# Fitting a minibinder to an actinomycete N-acetyltransferase

A phenylalanine sits on a loop of the target, an N-acetyltransferase from Actinomycetes, where the last helix of a 70-residue minibinder comes to rest. All structures and binding outcomes here are computed, and none is measured in the laboratory.

Target sequence: MINAAAVAATPTLTGERIRLVPLGPQHSDAVFESLSDPESARLTGTHRTFTRAEIDAYCASRAEQDDRLDWAIEDAVTGRYAGGISVNDIDADNETGGFRIDLVESYRGRGIGPEAVALMLGYLFDEVGLHRVGLEVYAFNPRAQRSYEKAGFVVEGRLPEALLWDGERVDTILMGQLRSDWQARRARRAGQTGDERGPEASSTSSVQRARPG

Starting binder: MTEFEERLAAIYRRRGVTDPAEIARLVSTVSARYRLARRARRRGRPADDDLTEAQAEKLVNDLIGYYLMI

The predicted pose of the binder on its target:
């Protein structure tokens, strides 16, 4: 059973270079400005433009939602809007959900996306209690697909030629990750950090050990 | 056009969407997503065409988020 209160609460999640903050009216200018980026439209398969009134209403409505999570990604140093990440299609009975992410052009290729996904996955698997998380990525975006693979997602299927963009038919690639696999990957990373003393590092760690710590 | 669909169209007009053909396509998309979500909740009471204004606005706003953060 998922934690409905955790879905209704969109907490701030703090990383090294970014914060995921609840999307709100203070982000409307940056969200609307980001719509002028044609590469963002292409990578997301977005065929329409939006009025300012549509964006204002969307940003103003997010705090009241209890069936999805909507974050702005903010640069932790400057406070600038770096993009958005959202969890949608949450199915409480099956304990599943999907997510979507878009980055402002100047923040792409800097590790911001992977950090945002990692923060979100921690919340979804540990606090909300989802069993699986899914996503869609278009075949002309192999950089994103590789990034998702490094984050623990695996390809689960393809929808052939599901997107038409600039006269080209493009496959939609379906990817997913299970909580158990995420937990196993996290456990392996904790062991690899050498939180225990290695050959010498006798005050490691978590320590056998007991780390007690 | 149903009362539900008229409500959706009115929301889009208030938001500055002016092309009637675009409004019709948007209303159709929201309606299709609503039908899918209702069938997925077949255990619960499905919402009918008498959705409140707030519920209709939620459907419209959620579709925007679907496109913006994809």
């Amino acid at each position: 059973m998922i934690n409905a209160a955790a879905v209704a609460a969109t907490p701030t999640l703090t990383g090294e270079r970014i914060r995921l903050v609840p999307l709100g009216p203070q982000h409307s200018d940056a969200v609307f400005e980001s719509l002028s980026d044609p590469e963002s439209a292409r990578l997301t398969g977005t065929h329409r433009t939006f009025t300012r009134a549509e964006i204002d209403a969307y940003c103003a409505s997010r705090a009241e939602q209890d069936d999805r999570l909507d974050w702005a990604i903010e640069d932790a140093v400057t406070g600038r809007y770096a993009g958005g990440i959202s969890v949608n299609d949450i199915d409480a009975d099956n304990e599943t959900g999907g997510f979507r992410i878009d980055l402002v052009e100047s923040y792409r290729g800097r590790g911001i996306g992977p950090e945002a996904v990692a923060l979100m996955l921690g919340y979804l698997f540990d606090e909300v209690g989802l069993h699986r998380v899914g996503l869609e990525v278009y075949a002309f975006n192999p950089r994103a697909q590789r990034s998702y693979e490094k984050a623990g997602f695996v390809v689960e299927g393809r929808l052939p030629e599901a997107l038409l963009w600039d006269g080209e038919r493009v496959d939609t690639i379906l990817m997913g990750q299970l909580r158990s696999d995420w937990q196993a990957r996290r456990a392996r990373r904790a062991g690899q950090t050498g939180d225990e003393r290695g050959p010498e590092a006798s005050s490691t760690s978590s320590v056998q050990r007991a780390r007690p710590g | 056009m149903t009362e539900f669909e008229e409500r959706l169209a009115a929301i889009y007009r208030r938001r500055g969407v002016t092309d009637p053909a675009e409004i019709a396509r948007l209303v159709s998309t929201v309606s299709a997503r609503y039908r899918l979500a209702r069938r997925a909740r077949r255990r619960g009471r499905p919402a009918d065409d008498d959705l409140t204004e707030a519920q209709a606005e939620k459907l419209v706003n959620d579709l925007i988020g679907y496109y913006l953060m994809i």

That phenylalanine is target Phe50, contacted at the outset by binder Ile64, Tyr67 and Leu68. Every mutation below is in the binder. Each mutant is built on the running best and compared with it, beginning with the starting design.

## 1. Leu26→Gln + Asn61→Trp

Problem: Leu26, in helix 2, leans on target Arg48. Asn61, in helix 3, hydrogen-bonds to target Ser61. What happens when the first turns polar and the second bulky?

Solution: Predicted affinity falls sharply. The calculation cannot place this mutant reliably, so its contacts are unknown. Tryptophan may crowd the target helix, but either mutation could be responsible.

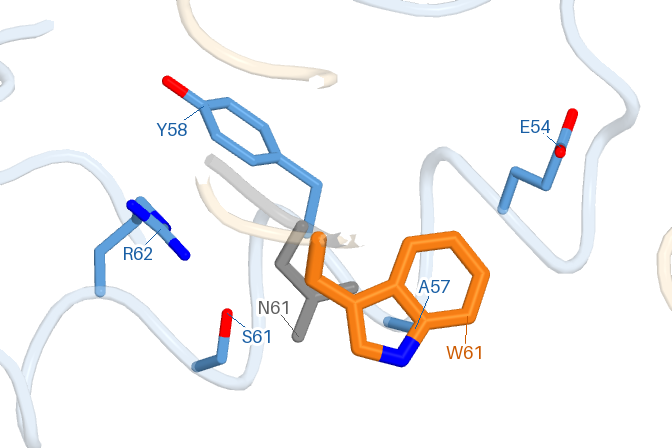
Asn61→Trp near target Ala57, Tyr58 and Ser61, with the old side chain gray, the new one orange and target residues blue. Dashes in these pictures mark polar contacts in a single prediction; the discussion ignores those that don't recur across predictions.

## 2. Arg15→Phe + Tyr67→Arg

Problem: Arg15, in helix 1, touches target Glu54 and Ala57 and makes a backbone hydrogen bond to target Thr51. Tyr67, in helix 3, meets target Phe50 and makes a backbone hydrogen bond to target Thr46. How does exchanging aromatic and positive character work out?

Solution: The mutant underperforms in silico. Phe15 keeps the old contacts. Arg67 still touches Phe50 but loses the Thr46 bond, and binder Asn61 loses its bond to target Ser61. A positive charge near target Arg48 may be unwelcome, though neither mutation is tested alone.

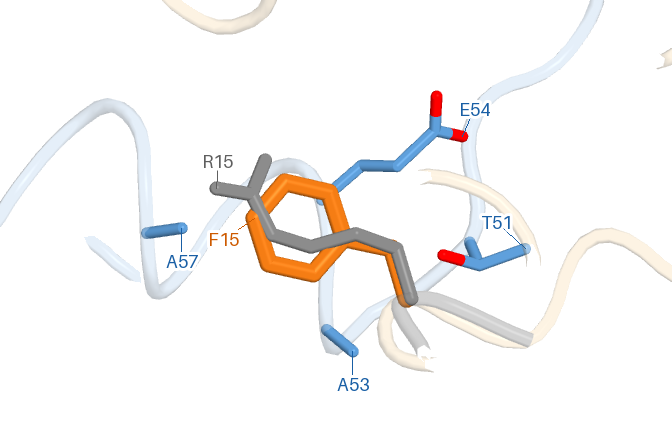
Arg15→Phe with target Thr51, Ala53, Glu54 and Ala57.

## 3. Leu68→Ile + Ile70→Gln

Problem: Leu68, in helix 3, nestles among target Leu35, Phe50, Ile55 and Tyr58. Ile70, the binder's last residue, touches target Thr44. What do different branching and a polar end bring?

Solution: Predicted binding is essentially unchanged. Ile68 loses target Ile55, while Gln70 leaves Thr44 and forms a backbone-to-backbone hydrogen bond with target Ile101. A loss and a gain may cancel, or both may be minor.

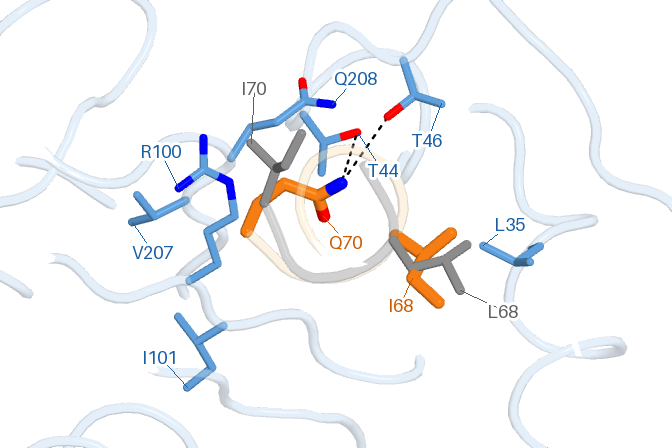
Leu68→Ile + Ile70→Gln with target Leu35, Thr44, Arg100 and Ile101.

## 4. Tyr67→Glu

Problem: Tyr67 rests against target Phe50, with its backbone bond to target Thr46. How does an acid fare in place of the ring?

Solution: Predicted affinity rises, and this mutant becomes the running best. Glu67 retains both contacts and also lies against target Arg48, forming a salt bridge, while binder Glu22 loses its own bridge to that arginine. Glutamate probably suits the spot because its carbon chain can touch the ring while its tip reaches the positive charge.

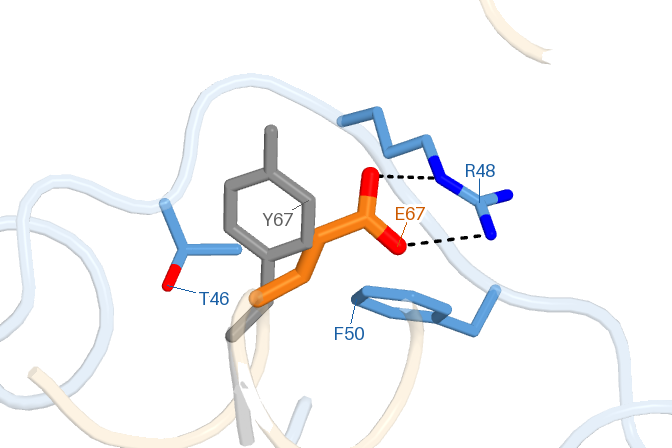
Tyr67→Glu with target Thr46, Arg48 and Phe50.

## 5. Tyr12→Phe

Problem: Tyr12, in helix 1, only grazes target Arg48 and Glu54. Does its hydroxyl matter?

Solution: The mutation is expected to hurt. Phe12 brushes the same residues just as lightly, so the contacts leave the result unexplained.

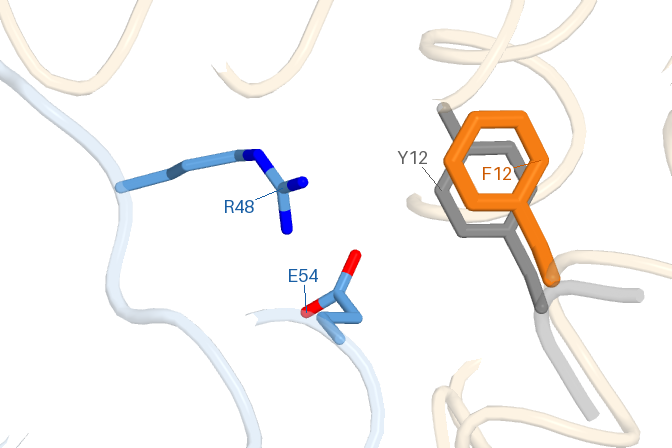
Tyr12→Phe with target Arg48 and Glu54.

## 6. Ser31→Ala + Ile70→Gln

Problem: Ser31, in helix 2, has no lasting contact with the target. In the running best, Ile70 touches target Thr44, Arg100 and Tyr138. What follows from changing both?

Solution: The pair is favored by the calculation and joins Glu67 in the running best. Ala31 makes no persistent target contact either, and Gln70 keeps only Thr44, while binder Met69 gains contact with target Ser86. Alanine may steady its helix, and glutamine may suit a partly exposed chain end, but the credit cannot be divided.

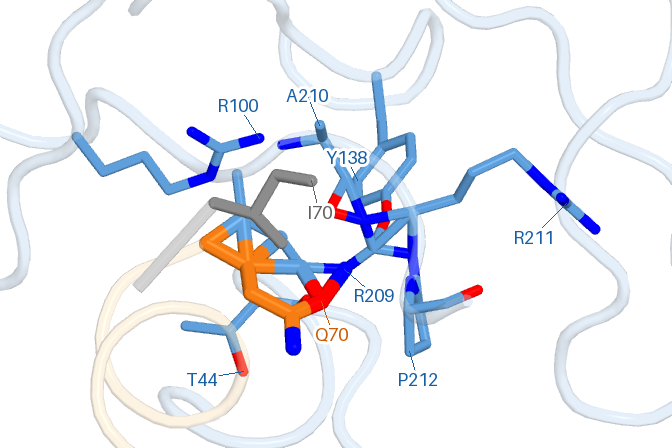
Ile70→Gln with target Thr44, Arg100 and Tyr138.

## 7. Asn61→Met + Gly65→Trp

Problem: Asn61 now lies against target Tyr58 and Ser61, hydrogen-bonding to the serine. Gly65, one helical turn along, scarcely meets that tyrosine. What do larger hydrophobic side chains do here?

Solution: Predicted binding is greatly reduced. Met61 touches target Ala57 and Tyr58 but loses the hydrogen bond. Trp65 reaches target Tyr58, Arg68, Ser86 and Asn88, while binder Met69 loses Ser86. The lost bond, crowding by tryptophan, or both may outweigh the added contact.

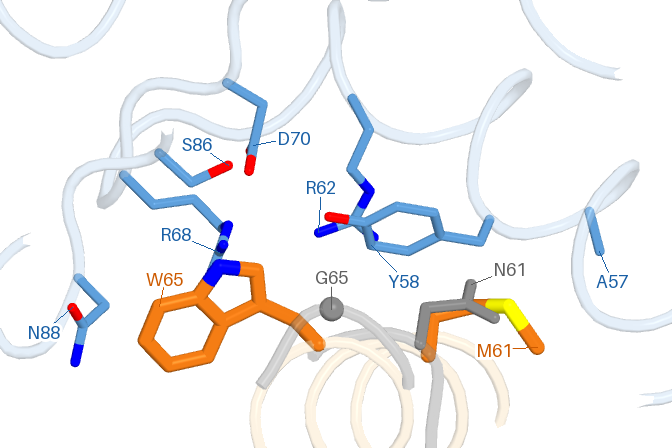
Asn61→Met + Gly65→Trp with target Ala57, Tyr58, Arg68, Ser86 and Asn88.

## 8. Met69→Leu

Problem: Met69, at the end of helix 3, lies across target strand residues Gly84, Ile85, Ser86 and Arg100. Can another hydrophobic residue do the same job?

Solution: The mutant is disfavored by the calculation. Leu69 retains only Arg100. Methionine's long, flexible side chain probably reaches a stretch of strand that shorter, branched leucine cannot.

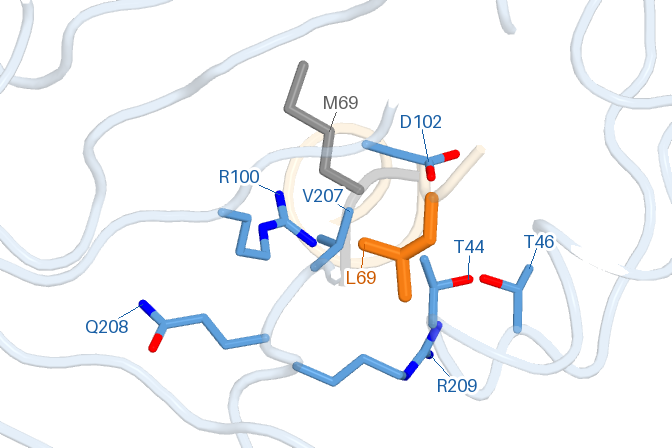
Met69→Leu with target Thr44, Arg100 and Asp102.

## 9. Arg15→Ser

Problem: Arg15 currently touches target Ala53, Glu54 and Ala57, alongside its backbone bond to target Thr51. How much does its long, charged side chain contribute?

Solution: Predicted affinity stays about level, and the running best keeps arginine. Ser15 holds the backbone bond and Glu54 but loses the alanines. Elsewhere, binder Arg41 gains a salt bridge to target Asp91, and binder Tyr66 a backbone bond to target Arg100. The arginine side chain may add little, or these gains may offset its loss.

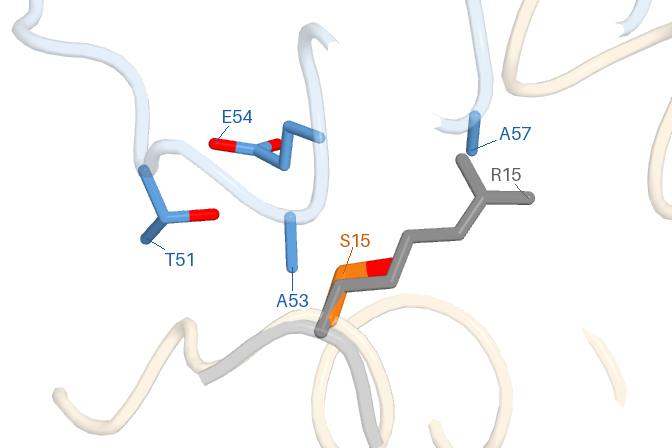
Arg15→Ser with target Thr51, Ala53, Glu54 and Ala57.

## 10. Arg15→Lys + Met69→Ala

Problem: Arg15 lies along the target helix carrying Glu54, and Met69 spans target Gly84, Ile85, Ser86 and Arg100. What if the first stays positive while the second shrinks?

Solution: Predicted binding is reduced. Lys15 keeps the same target partners as serine did, and Ala69 touches only Arg100. Since leucine loses the same strand contacts, position 69 is the likelier cause, though this pair cannot establish it.

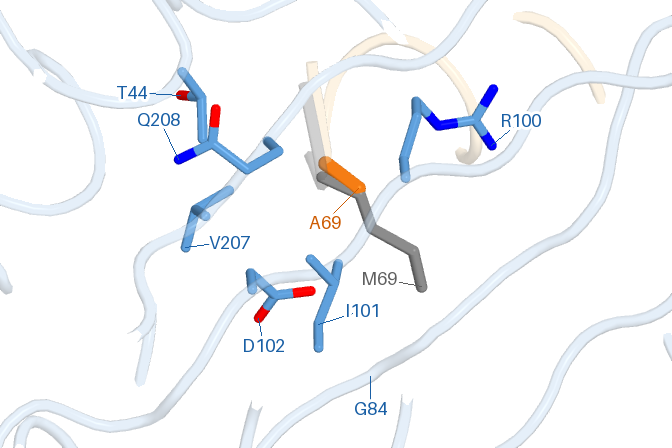
Met69→Ala with target Gly84, Arg100 and Asp102.

## 11. Tyr66→Leu + Glu67→Pro

Problem: Tyr66, in helix 3, leans on target Arg100. Its neighbor Glu67 engages target Thr46, Arg48 and Phe50. How does the helix respond to leucine and proline?

Solution: The mutant underperforms by a wide margin in silico, and the binder shifts on the target. Leu66 only skims target Asn88 and Arg100. Pro67 keeps Thr46 but loses Arg48 and Phe50, and binder Leu68 also leaves Phe50. Proline, lacking a backbone amide hydrogen, may distort the helix, though the loss of tyrosine could contribute too.

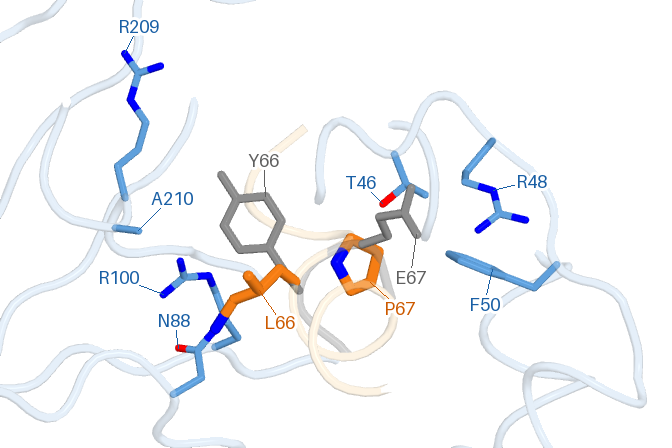
Tyr66→Leu + Glu67→Pro with target Thr46, Arg48, Phe50 and Arg100.

## 12. Asn61→Gln

Problem: Asn61 touches target Tyr58 and hydrogen-bonds to target Ser61. What does the same amide do on a side chain one carbon longer?

Solution: Predicted affinity drops steeply. Gln61 touches target Ala57 and Tyr58 but misses the serine, and binder Lys58 loses its hydrogen bond to target Gln65. The position seems to need asparagine's short reach, which also fits the paired mutants carrying methionine or tryptophan.

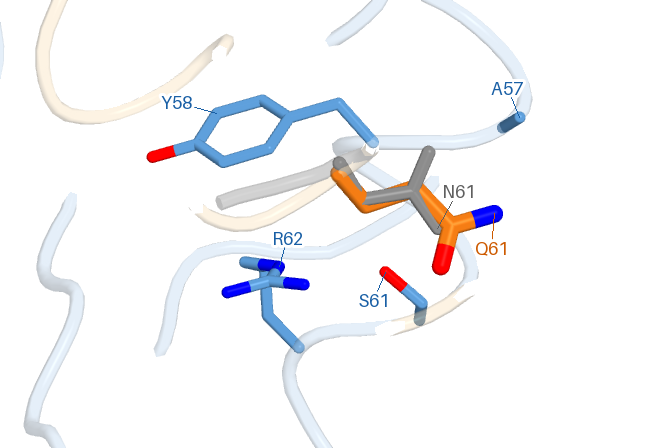
Asn61→Gln with target Ala57, Tyr58, Ser61 and Arg62.

## 13. Arg15→Ala

Problem: Arg15 contacts target Ala53, Glu54 and Ala57, with a backbone bond to target Thr51. What happens with only a methyl side chain?

Solution: The calculation shows no clear preference, so arginine stays. Ala15 keeps Thr51 and Glu54, and among changes elsewhere, binder Asp62 gains a salt bridge to target Arg68. Every residue tried at position 15 preserves the backbone bond, which may explain the tolerance for small ones.

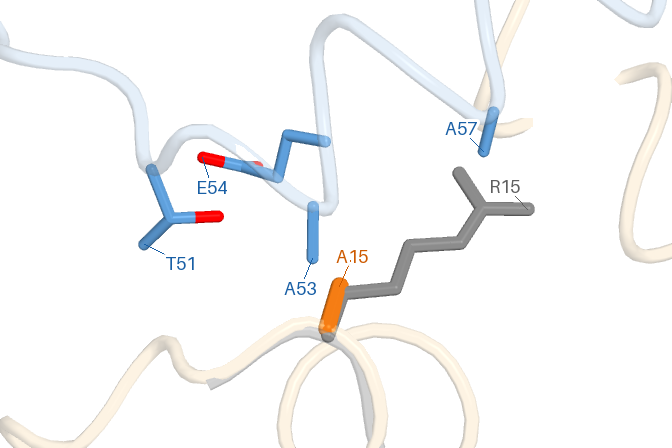
Arg15→Ala with target Thr51, Ala53, Glu54 and Ala57.

## 14. Glu67→Asp

Problem: Glu67 forms a salt bridge with target Arg48, touches target Phe50 and has a backbone bond to target Thr46. How does a shorter acid compare?

Solution: The mutant is strongly disfavored by the calculation. Asp67 keeps Thr46 and Phe50 but loses Arg48 entirely, and binder Asn61 and Met69 each lose some target contact. The charge apparently needs glutamate's length to reach its partner. Aspartate's weaker helix preference may add to the cost.

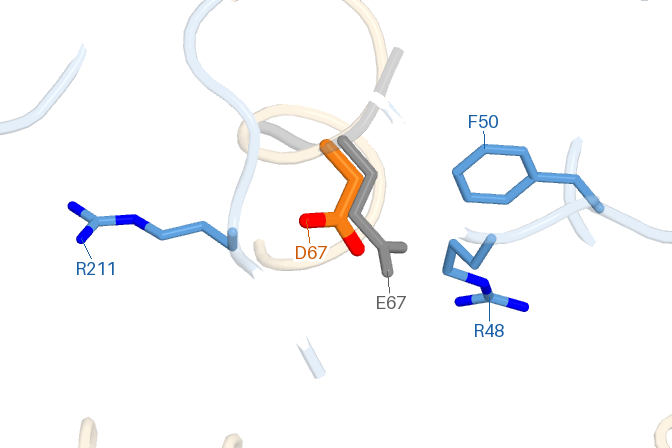
Glu67→Asp with target Arg48 and Phe50.

## 15. Gln70→Ala

Problem: Gln70 rests against target Thr44. Does the size of this terminal side chain matter?

Solution: Predicted affinity falls. Ala70 gains a backbone hydrogen bond to target Tyr138 but leaves Thr44, and binder Met69 loses target Ile85. A longer side chain may help seat the chain end and its neighbor.

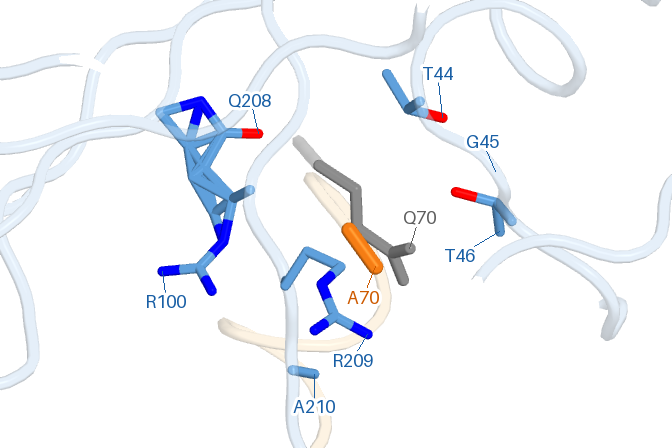
Gln70→Ala with target Thr44, Thr46 and Arg100.

## 16. Glu67→Met + Leu68→Tyr

Problem: Glu67 pairs with target Arg48, while Leu68 sits among target Leu35, Phe50, Ile55 and Tyr58. What comes of removing the charge and enlarging its neighbor?

Solution: The pair is expected to hurt badly, and the binder settles in a different position. Met67 keeps glutamate's partners but cannot form the salt bridge. Tyr68 retains Leu35 and meets target Arg100, leaving Phe50, Ile55 and Tyr58. Tyrosine may be too large for the pocket, but its effect cannot be separated from the lost charge.

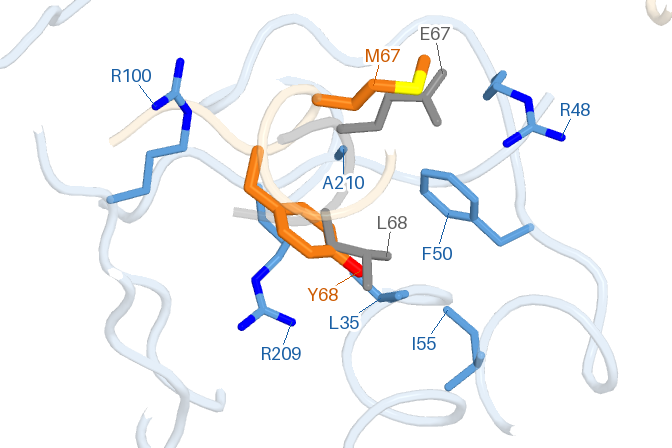
Glu67→Met + Leu68→Tyr with target Leu35, Arg48, Phe50, Ile55 and Arg100.

## What the predictions favor

The overall best is mutant 6, carrying Ser31→Ala + Tyr67→Glu + Ile70→Gln. It far outperforms the starting design in silico, with a confidently predicted interface.

Final binder: MTEFEERLAAIYRRRGVTDPAEIARLVSTVAARYRLARRARRRGRPADDDLTEAQAEKLVNDLIGYELMQ

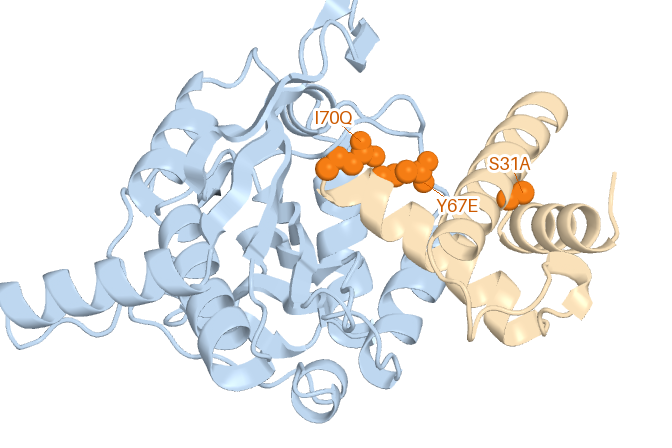
The whole final complex, with the target pale blue, the binder pale orange and side chains that differ from the start as orange spheres.

Binder helix 3 carries most of the modelled interface. Its Ile64 and Leu68 cover the hydrophobic patch around target Phe50 and Tyr58, and Tyr66 meets target Arg100. Its Lys58 and Asp62 form salt bridges with target Asp67 and Arg62, respectively. Of these, only positions 66 and 68 are varied, always alongside another mutation.

Single mutations give firmer guidance. The predictions favor a short amide, asparagine, at binder position 61 for target Ser61, and glutamate at 67 to reach target Arg48. They favor flexible methionine at 69 for the target strand from Gly84 to Ser86, glutamine over alanine at 70, and tyrosine over phenylalanine at 12. Position 15 accepts small residues, which keep its backbone bond to target Thr51.

The calculations argue against lengthening position 61 or shortening 67 or 69, even when the chemistry is conserved. On the weaker evidence of paired mutations, they also discourage large rings at 65 and 68, and proline or a positive charge at 67.